User: The target is the C-terminal domain-containing flagellar motor switch protein FliG from Bacteriovoracales, possibly just one domain of it: MENNANAENGIFINGKAQIIEMLKFMTAKERATLLKNVRMRNPSLAKELYAESITFETIYSLDQVDLAQIIQFVKGPIMGVALKTAPAEFQRKMLQSCPREYAEEAYTYLTKNLGGNEERDVTRAQKRVSDTIVALNNRGRISL

The starting binder is an antibody Fv: VH: EVQLQESGPSLVKPSQTLSLTCSVTGDFSKKEAWSWIRKFPGNKLEYMGYISHDGDADYHPSLKSRISITRDTSKNQHYLQLSSVTTEDTATYYCANSKLAYWGEGTLVTVSA VL: DIVLTQSPATLSVTPGDSVSLSCRASQSVGNLLHWYQQKSHESPRLLIKYASQSVSGIPSRFSGSGSGTDFTLSINSVETEDFGMYFCQQEDLETTTFGGGTKLEIK

The two are predicted to dock like this:
Amino acid sequence: MENNANAENGIFINGKAQIIEMLKFMTAKERATLLKNVRMRNPSLAKELYAESITFETIYSLDQVDLAQIIQFVKGPIMGVALKTAPAEFQRKMLQSCPREYAEEAYTYLTKNLGGNEERDVTRAQKRVSDTIVALNNRGRISL
Amino acid sequence: EVQLQESGPSLVKPSQTLSLTCSVTGDFSKKEAWSWIRKFPGNKLEYMGYISHDGDADYHPSLKSRISITRDTSKNQHYLQLSSVTTEDTATYYCANSKLAYWGEGTLVTVSA
Amino acid sequence: DIVLTQSPATLSVTPGDSVSLSCRASQSVGNLLHWYQQKSHESPRLLIKYASQSVSGIPSRFSGSGSGTDFTLSINSVETEDFGMYFCQQEDLETTTFGGGTKLEIK
């Protein structure tokens, strides 16, 4: 038996990856329709696809009320690391929208040299933020 | 501004399924998620799980094998089912919103032979 | 996984006393800790959110402090309607847990 790194998901790898990419370019209505259809056949897959379609960049479109919810659940250091690849305009918007102590802590880590594994650390921090967005939306604390 | 009310049987036999309904009235967001909590004799509170606005549920790990939370959006109702109950499931059961700021009145369920 | 330990289990006081109730988390929860009151035959009532934030409709004699692992609910000049159970509750995005409670009773 050939050992593909995604052997248990091999049937769905191209389909799932393609669906995830499609979800990123769809309108909210189109995305809801696609996920509804998937949910009818495979609720677990629909949940996974929805979660994967939410990325760190989703934070750029959130208003101040929703950002205030997110910072309750994401520590300042983690947000600072996550923001390292964000546009300077958004970095400024985010830090100006936070309580002063949180913003200072986040800025410290935004400017901190993380060493040889910086890309991995940024990816992990951004995943924490996107997971927070998904969880808060599921709990009705923010609206996507 | 939102009101929650639990309903269902107050007595359930061991090994049966406990089934409760939460009815929601008043002014609330259609994006709201709803939670179930229980309080044991001796005042121990346990968070059981929630159901999201789009029907996804998430459960406390200790209950995952025998709990089901579902909803009927058209009736503004949410349902708790707990299978294979024992006397250790005797508790007051509450429904609440996701922030745990609005709670129902609670309903005592006794599991006894 | 997160265990909240409340102390004392019972606190006997006279109306007018000022008291502090402790909640300790087994690992840091940041400020994601909330306080509830539950009187006999009533549902839990949110008193303090996010460790120290006031809640509309809650008397100002209730206040919260702490962060990380050590949290305190303070009641400045206990009134007769304050007797009952007090719970701390933490949330993270995966779990929600409650402390074992502190019973506040008349001496």

Where do they meet?

Model: At a largely helical site. Numbering runs sequentially along each chain, not by an antibody scheme. Heavy Ala33, Tyr50 and Ser98 gather around target Arg139, while heavy Ser98, heavy Lys99 and light Glu91 meet target Arg141. Light Leu32, Glu91 and Leu93 rest against target Phe73. All structures and binding outcomes here are predictions, with no experimental measurements behind them. Each mutant is compared with the template, the best design up to that point.

User: What is the expected binding outcome of heavy Glu32Arg with light Leu93Val?

Model: Probably diminished binding. Heavy Glu32 in CDR-H1 has no stable contact, whereas light Leu93 in CDR-L3 lies against target Phe73, Thr132 and Ala135. Valine may be too short for that patch, or arginine may be unwelcome at a basic site, but the mutant cannot be placed reliably enough to tell.

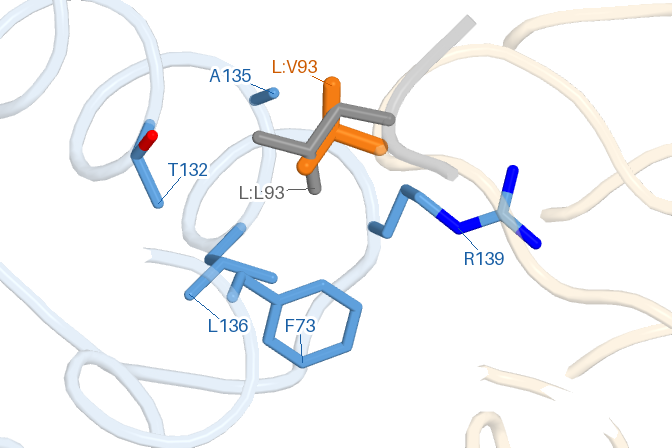
Light Leu93Val, with the old side chain gray, the new one orange, and target residues including Phe73, Thr132 and Ala135 blue. Each close-up shows one of several predicted models, with close polar atoms joined by dashes; the description keeps to bonds found in a majority of the models.

User: Does the heavy His53Asp mutant retain less affinity than the template?

Model: No, it is predicted to retain about the same. This CDR-H2 histidine only grazes target Asn137, and aspartate finds no lasting partner, so little seems to be at stake. The template stays.

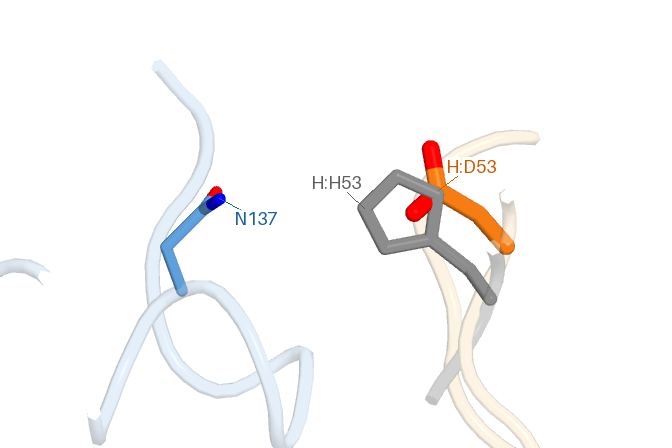
Heavy His53Asp beside target Asn137.

User: Give a verdict on heavy Ala33Ser with light Ser28Tyr: tighter, looser, or the same?

Model: Looser, by prediction. Heavy Ala33 in CDR-H1 sits against target Arg139, and light Ser28 in CDR-L1 brushes target Lys75. The mutant has no dependable binding geometry, so either the added hydroxyl or the bulky ring could be responsible.

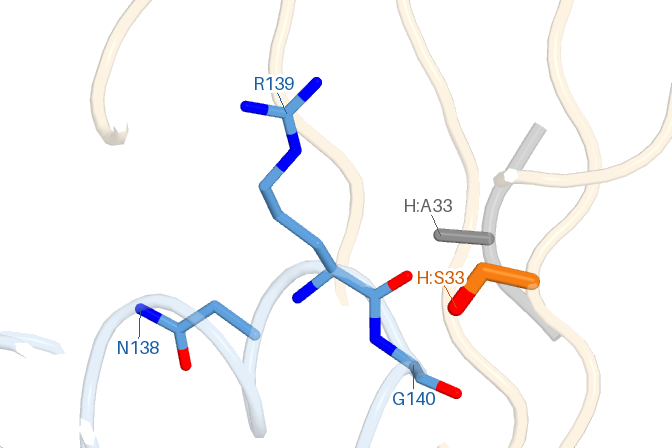
Heavy Ala33Ser with target Asn138, Arg139 and Gly140.

User: Does the mutant with heavy Glu32Gln and Tyr50Phe bind more tightly than the template?

Model: No, modelled binding is essentially unchanged, and neither edit is kept. Heavy Gln32 just reaches target Gly140. In CDR-H2, phenylalanine preserves tyrosine's contact with target Arg139 and adds Asn138, suggesting that the hydroxyl is dispensable. Light Tyr50 also gains a hydrogen bond to target Arg141.

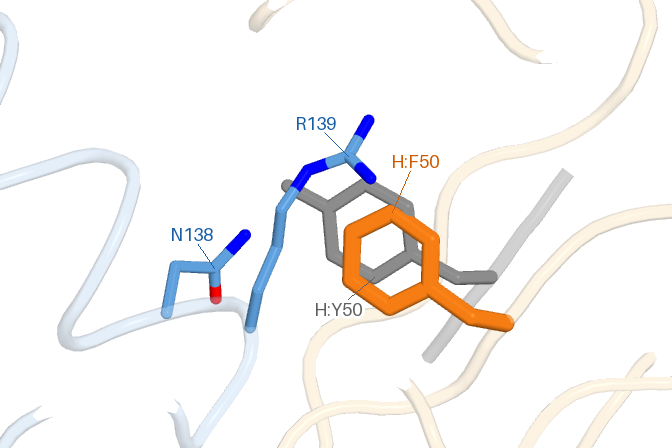
Heavy Tyr50Phe with target Asn138 and Arg139.

User: Claim: light Tyr50His with light Leu93Glu makes a better binder. Agree or disagree?

Model: Disagree; it is predicted to bind worse, with no well-defined placement. Light Tyr50 in CDR-L2 leans on target Gln72, and histidine offers a smaller ring. Glutamate puts a charge where leucine meets target Phe73 and Ala135. Either could spoil the packing.

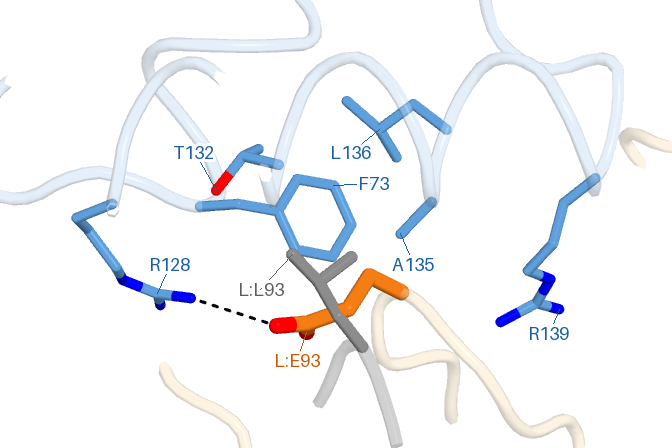
Light Leu93Glu with target residues including Phe73, Arg128, Thr132 and Ala135.

User: Explain briefly how heavy Asp54Leu and Asp58Glu change binding.

Model: They boost predicted binding, and both enter the template. Neither CDR-H2 aspartate holds a steady contact. Heavy Leu54 now packs against target Tyr50 and hydrogen-bonds through its backbone to target Arg39. Heavy Glu58 forms a salt bridge with target Lys47, plausibly thanks to its longer reach, and heavy His53 settles against target Asn137. The credit cannot be divided between the edits.

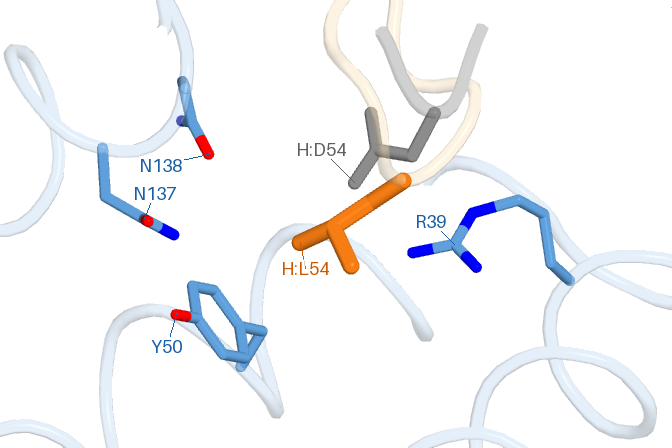
Heavy Asp54Leu with target Arg39, Tyr50, Asn137 and Asn138.

User: What outcome is expected from heavy Leu54Val with light Glu91Gln?

Model: Probably greatly diminished binding. Valine shortens the side chain lying on target Tyr50. Light Glu91 in CDR-L3 touches target Phe73 and pairs with Arg141, a salt bridge that neutral glutamine cannot make. Both changes may matter, though no reliable complex emerges to show how.

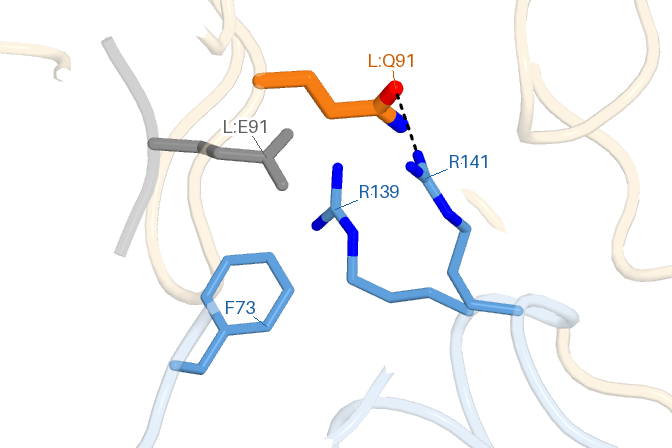
Light Glu91Gln with target Phe73, Arg139 and Arg141.

User: Does the mutant with heavy Asp56Gln and Ala57Trp retain less affinity than the template?

Model: Yes, it is computed to retain less. In CDR-H2, heavy Gln56 still touches target Lys47, adds packing with target Tyr50 and hydrogen-bonds to target Asn138, but aspartate's salt bridge to target Arg39 is gone. Tryptophan merely keeps alanine's backbone hydrogen bond to target Lys47. The lost charge or the added bulk may outweigh the new contacts.

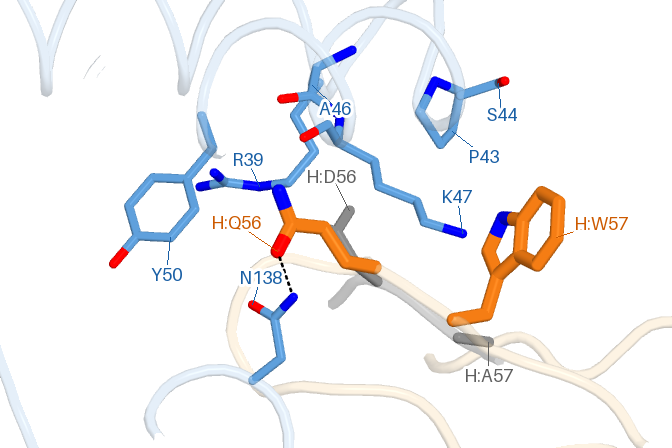
Heavy Asp56Gln and Ala57Trp with target residues including Arg39, Lys47, Tyr50 and Asn138.

User: Your verdict on heavy Lys99Glu: tighter, looser, or the same?

Model: Tighter in the prediction, so the edit is kept. Both side chains at this CDR-H3 position lie against target Arg141, and reversing the charge probably relieves repulsion. Glutamate makes no salt bridge of its own there, but light Glu91 gains one with target Arg139.

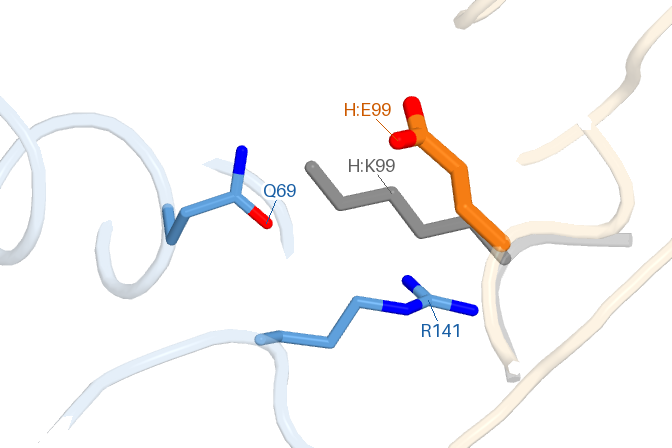
Heavy Lys99Glu with target Gln69 and Arg141.

User: With heavy Leu100Gly and light Gly30Asp, does the mutant bind more tightly?

Model: Yes, it is predicted to, and both edits carry forward. Heavy position 100 in CDR-H3 has no persistent contact before or after. In CDR-L1, light Asp30 forms a salt bridge with target Lys75 where glycine has no partner, although the heavy edit could contribute indirectly. Light Tyr50 and Gln53 gain hydrogen bonds to target Gln69 and Gln72 respectively, while light Leu93 slips off target Phe73 and Ala135.

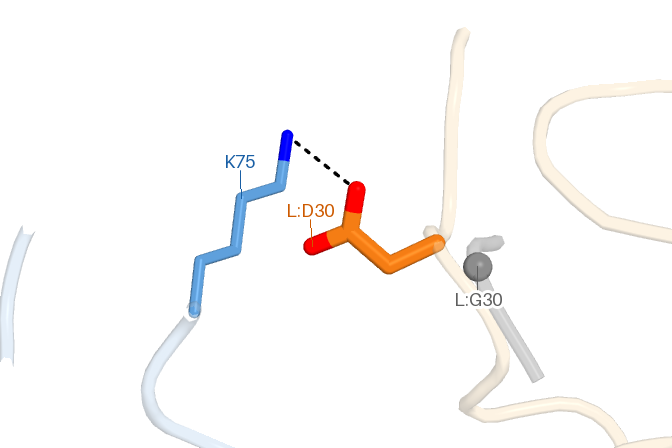
Light Gly30Asp beside target Lys75.

User: Claim: heavy Ser98Gln with light Gln53Tyr improves on the template. Agree or disagree?

Model: Disagree; predicted binding is far worse, and the mutant's position on the target is uncertain. Heavy Ser98 in CDR-H3 nestles against target Arg139 and hydrogen-bonds to Arg141, while light Gln53 in CDR-L2 bonds to target Gln72. Larger side chains may disrupt either arrangement.

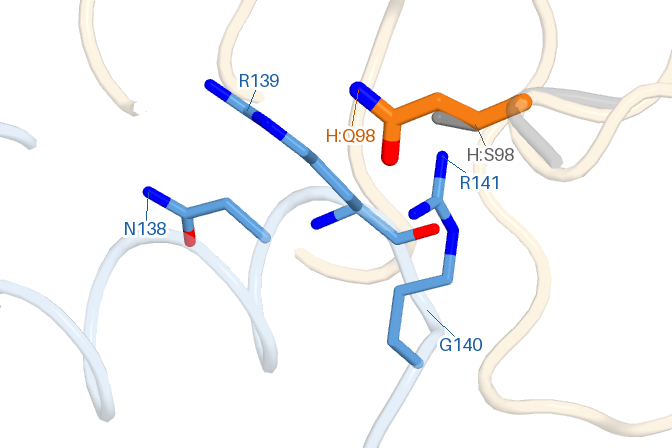
Heavy Ser98Gln laid onto the template's pose, with target Asn138, Arg139, Gly140 and Arg141.

User: How do heavy Ser52Arg and light Tyr50Arg change binding?

Model: They sharply erode predicted binding, leaving no convincing complex. Heavy Ser52 in CDR-H2 touches target Asn138, and light Tyr50 hydrogen-bonds to target Gln69 while covering Gln72 and Phe73. Long, positive side chains may crowd these spots and repel the target's own arginines.

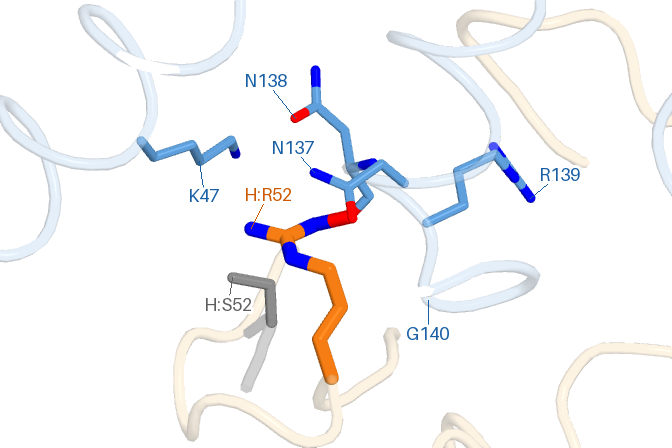
Heavy Ser52Arg with target residues including Lys47, Asn138 and Arg139.

User: What is the expected outcome of light Asp92Thr and Thr96Ile?

Model: Probably improved binding, and both CDR-L3 edits join the template. Light position 92 keeps its backbone hydrogen bond to target Arg139. Light Ile96 packs against that arginine where threonine has no steady contact, perhaps because it offers more nonpolar surface. Light Leu93 gains contact with target Arg128 and Asp131, while light Leu32 leaves target Gln72. Either edit could drive the gain.

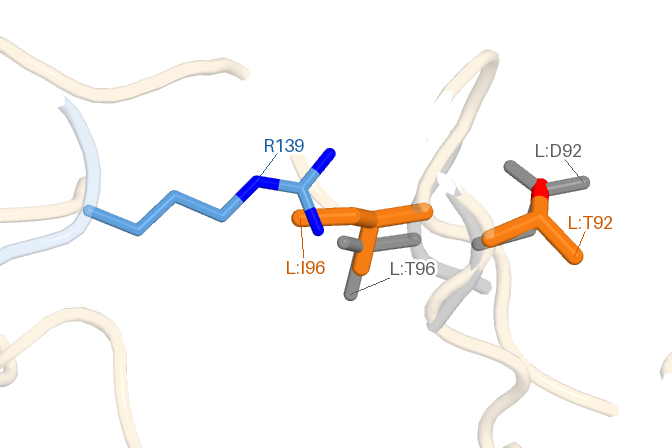
Light Asp92Thr and Thr96Ile with target Arg139.

User: Does a mutant with light Glu91Gln alone retain less affinity than the template?

Model: Yes, far less by prediction. Glutamate's salt bridges to target Arg139 and Arg141, and its packing with Phe73, give way to a hydrogen bond to Arg141. Heavy Ser98 also loses a hydrogen bond to target Arg141, and light Asp30 and Leu93 lose packing with target Lys75 and Arg128 respectively. Since glutamine is nearly the same size, charge is the likely key.

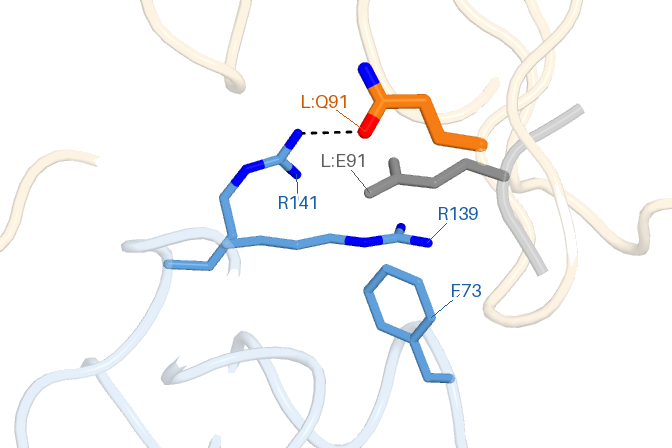
Light Glu91Gln beside target Phe73, Arg139 and Arg141.

User: Tighter, looser, or the same for heavy Ser98Arg with light Tyr50Glu?

Model: Much looser, as modelled, with no trustworthy placement. Heavy Ser98 hydrogen-bonds to target Arg141 and the backbone of Arg139, where another arginine probably suits neither the space nor the charge. The light edit also removes the ring lying on target Gln72 and Phe73.

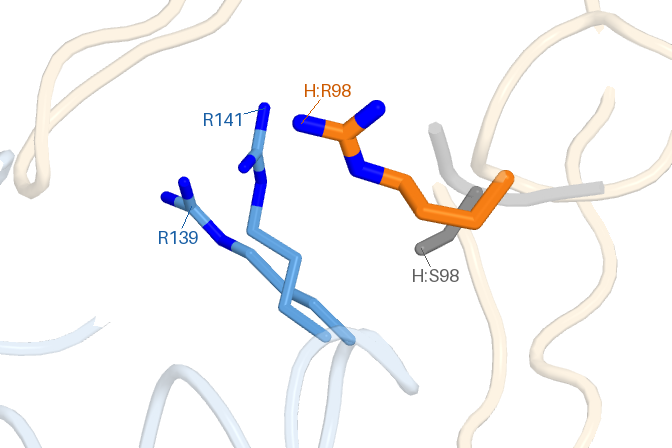
Heavy Ser98Arg with target Arg139 and Arg141.

User: Does the heavy Tyr50Glu mutant bind more tightly than the template?

Model: No; computed binding is far weaker. Tyrosine covers target Asn138 and Arg139, whereas glutamate touches only Arg139 and forms no salt bridge. Light Leu93 also loses target Arg128 and Asp131. This position seems to need a broad ring more than a complementary charge.

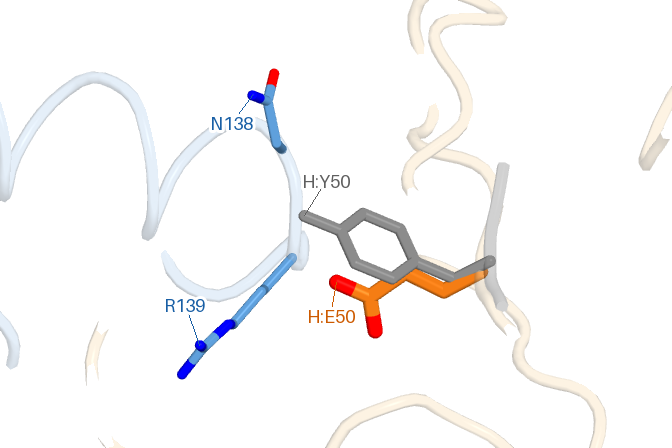
Heavy Tyr50Glu with target Asn138 and Arg139.

User: Claim: heavy Ala33Arg with heavy Tyr50Asn makes a better binder. Agree or disagree?

Model: Disagree; it is expected to bind far worse. Both positions give up target Arg139. Heavy Arg33 instead touches target Gly140 and bonds to the backbone of Asn137, and heavy Asn50 bonds to that of target Asn138. Heavy Lys31 and Glu58 gain hydrogen bonds to target Ser143 and Asn138 respectively, but heavy Ser52 loses target Asn138 and heavy Ser98 loses its bonds to target Arg141. The new contacts apparently cannot replace the grip on the target's arginines.

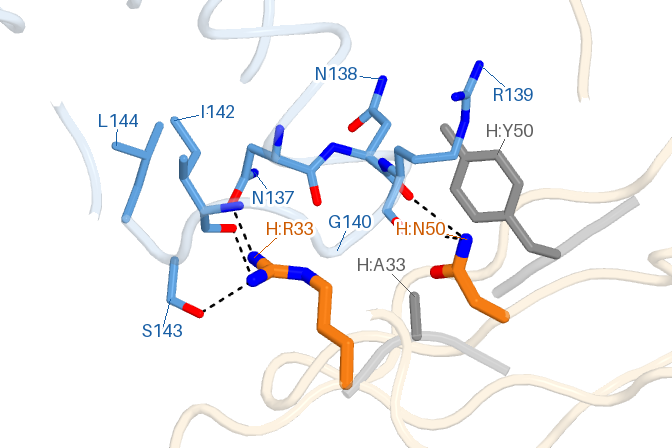
Heavy Ala33Arg and Tyr50Asn with target residues including Asn137, Asn138, Arg139 and Gly140.

User: Which design comes out best overall?

Model: The one carrying heavy Asp54Leu, Asp58Glu, Lys99Glu and Leu100Gly, with light Gly30Asp, Asp92Thr and Thr96Ile. It is predicted to bind far better than the starting design, and its interface is modelled with confidence.

Its sequence is: VH: EVQLQESGPSLVKPSQTLSLTCSVTGDFSKKEAWSWIRKFPGNKLEYMGYISHLGDAEYHPSLKSRISITRDTSKNQHYLQLSSVTTEDTATYYCANSEGAYWGEGTLVTVSA VL: DIVLTQSPATLSVTPGDSVSLSCRASQSVDNLLHWYQQKSHESPRLLIKYASQSVSGIPSRFSGSGSGTDFTLSINSVETEDFGMYFCQQETLETITFGGGTKLEIK

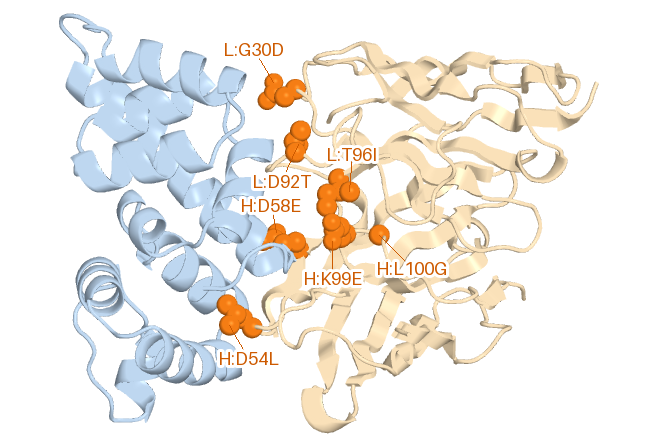
The whole final complex, with the target pale blue, the binder pale orange, and side chains that differ from the start as orange spheres.

User: What does this target want from a binder?

Model: The predictions favor well-placed acids and close packing around target Arg139 and Arg141. Single edits give the clearest support, pointing to glutamate at light 91 and heavy 99 and an aromatic ring at heavy 50.

Paired edits suggest, less certainly, acids at heavy 56, heavy 58 and light 30, facing target Arg39, Lys47 and Lys75 respectively. They also favor small residues at heavy 33, 52 and 98, leucine at heavy 54 and light 93, isoleucine at light 96, and tyrosine at light 50.

The changes to avoid are adding arginines against this basic surface, enlarging the small contact residues, neutralizing salt bridges, and trading a packing ring for an acid simply because a positive charge lies nearby.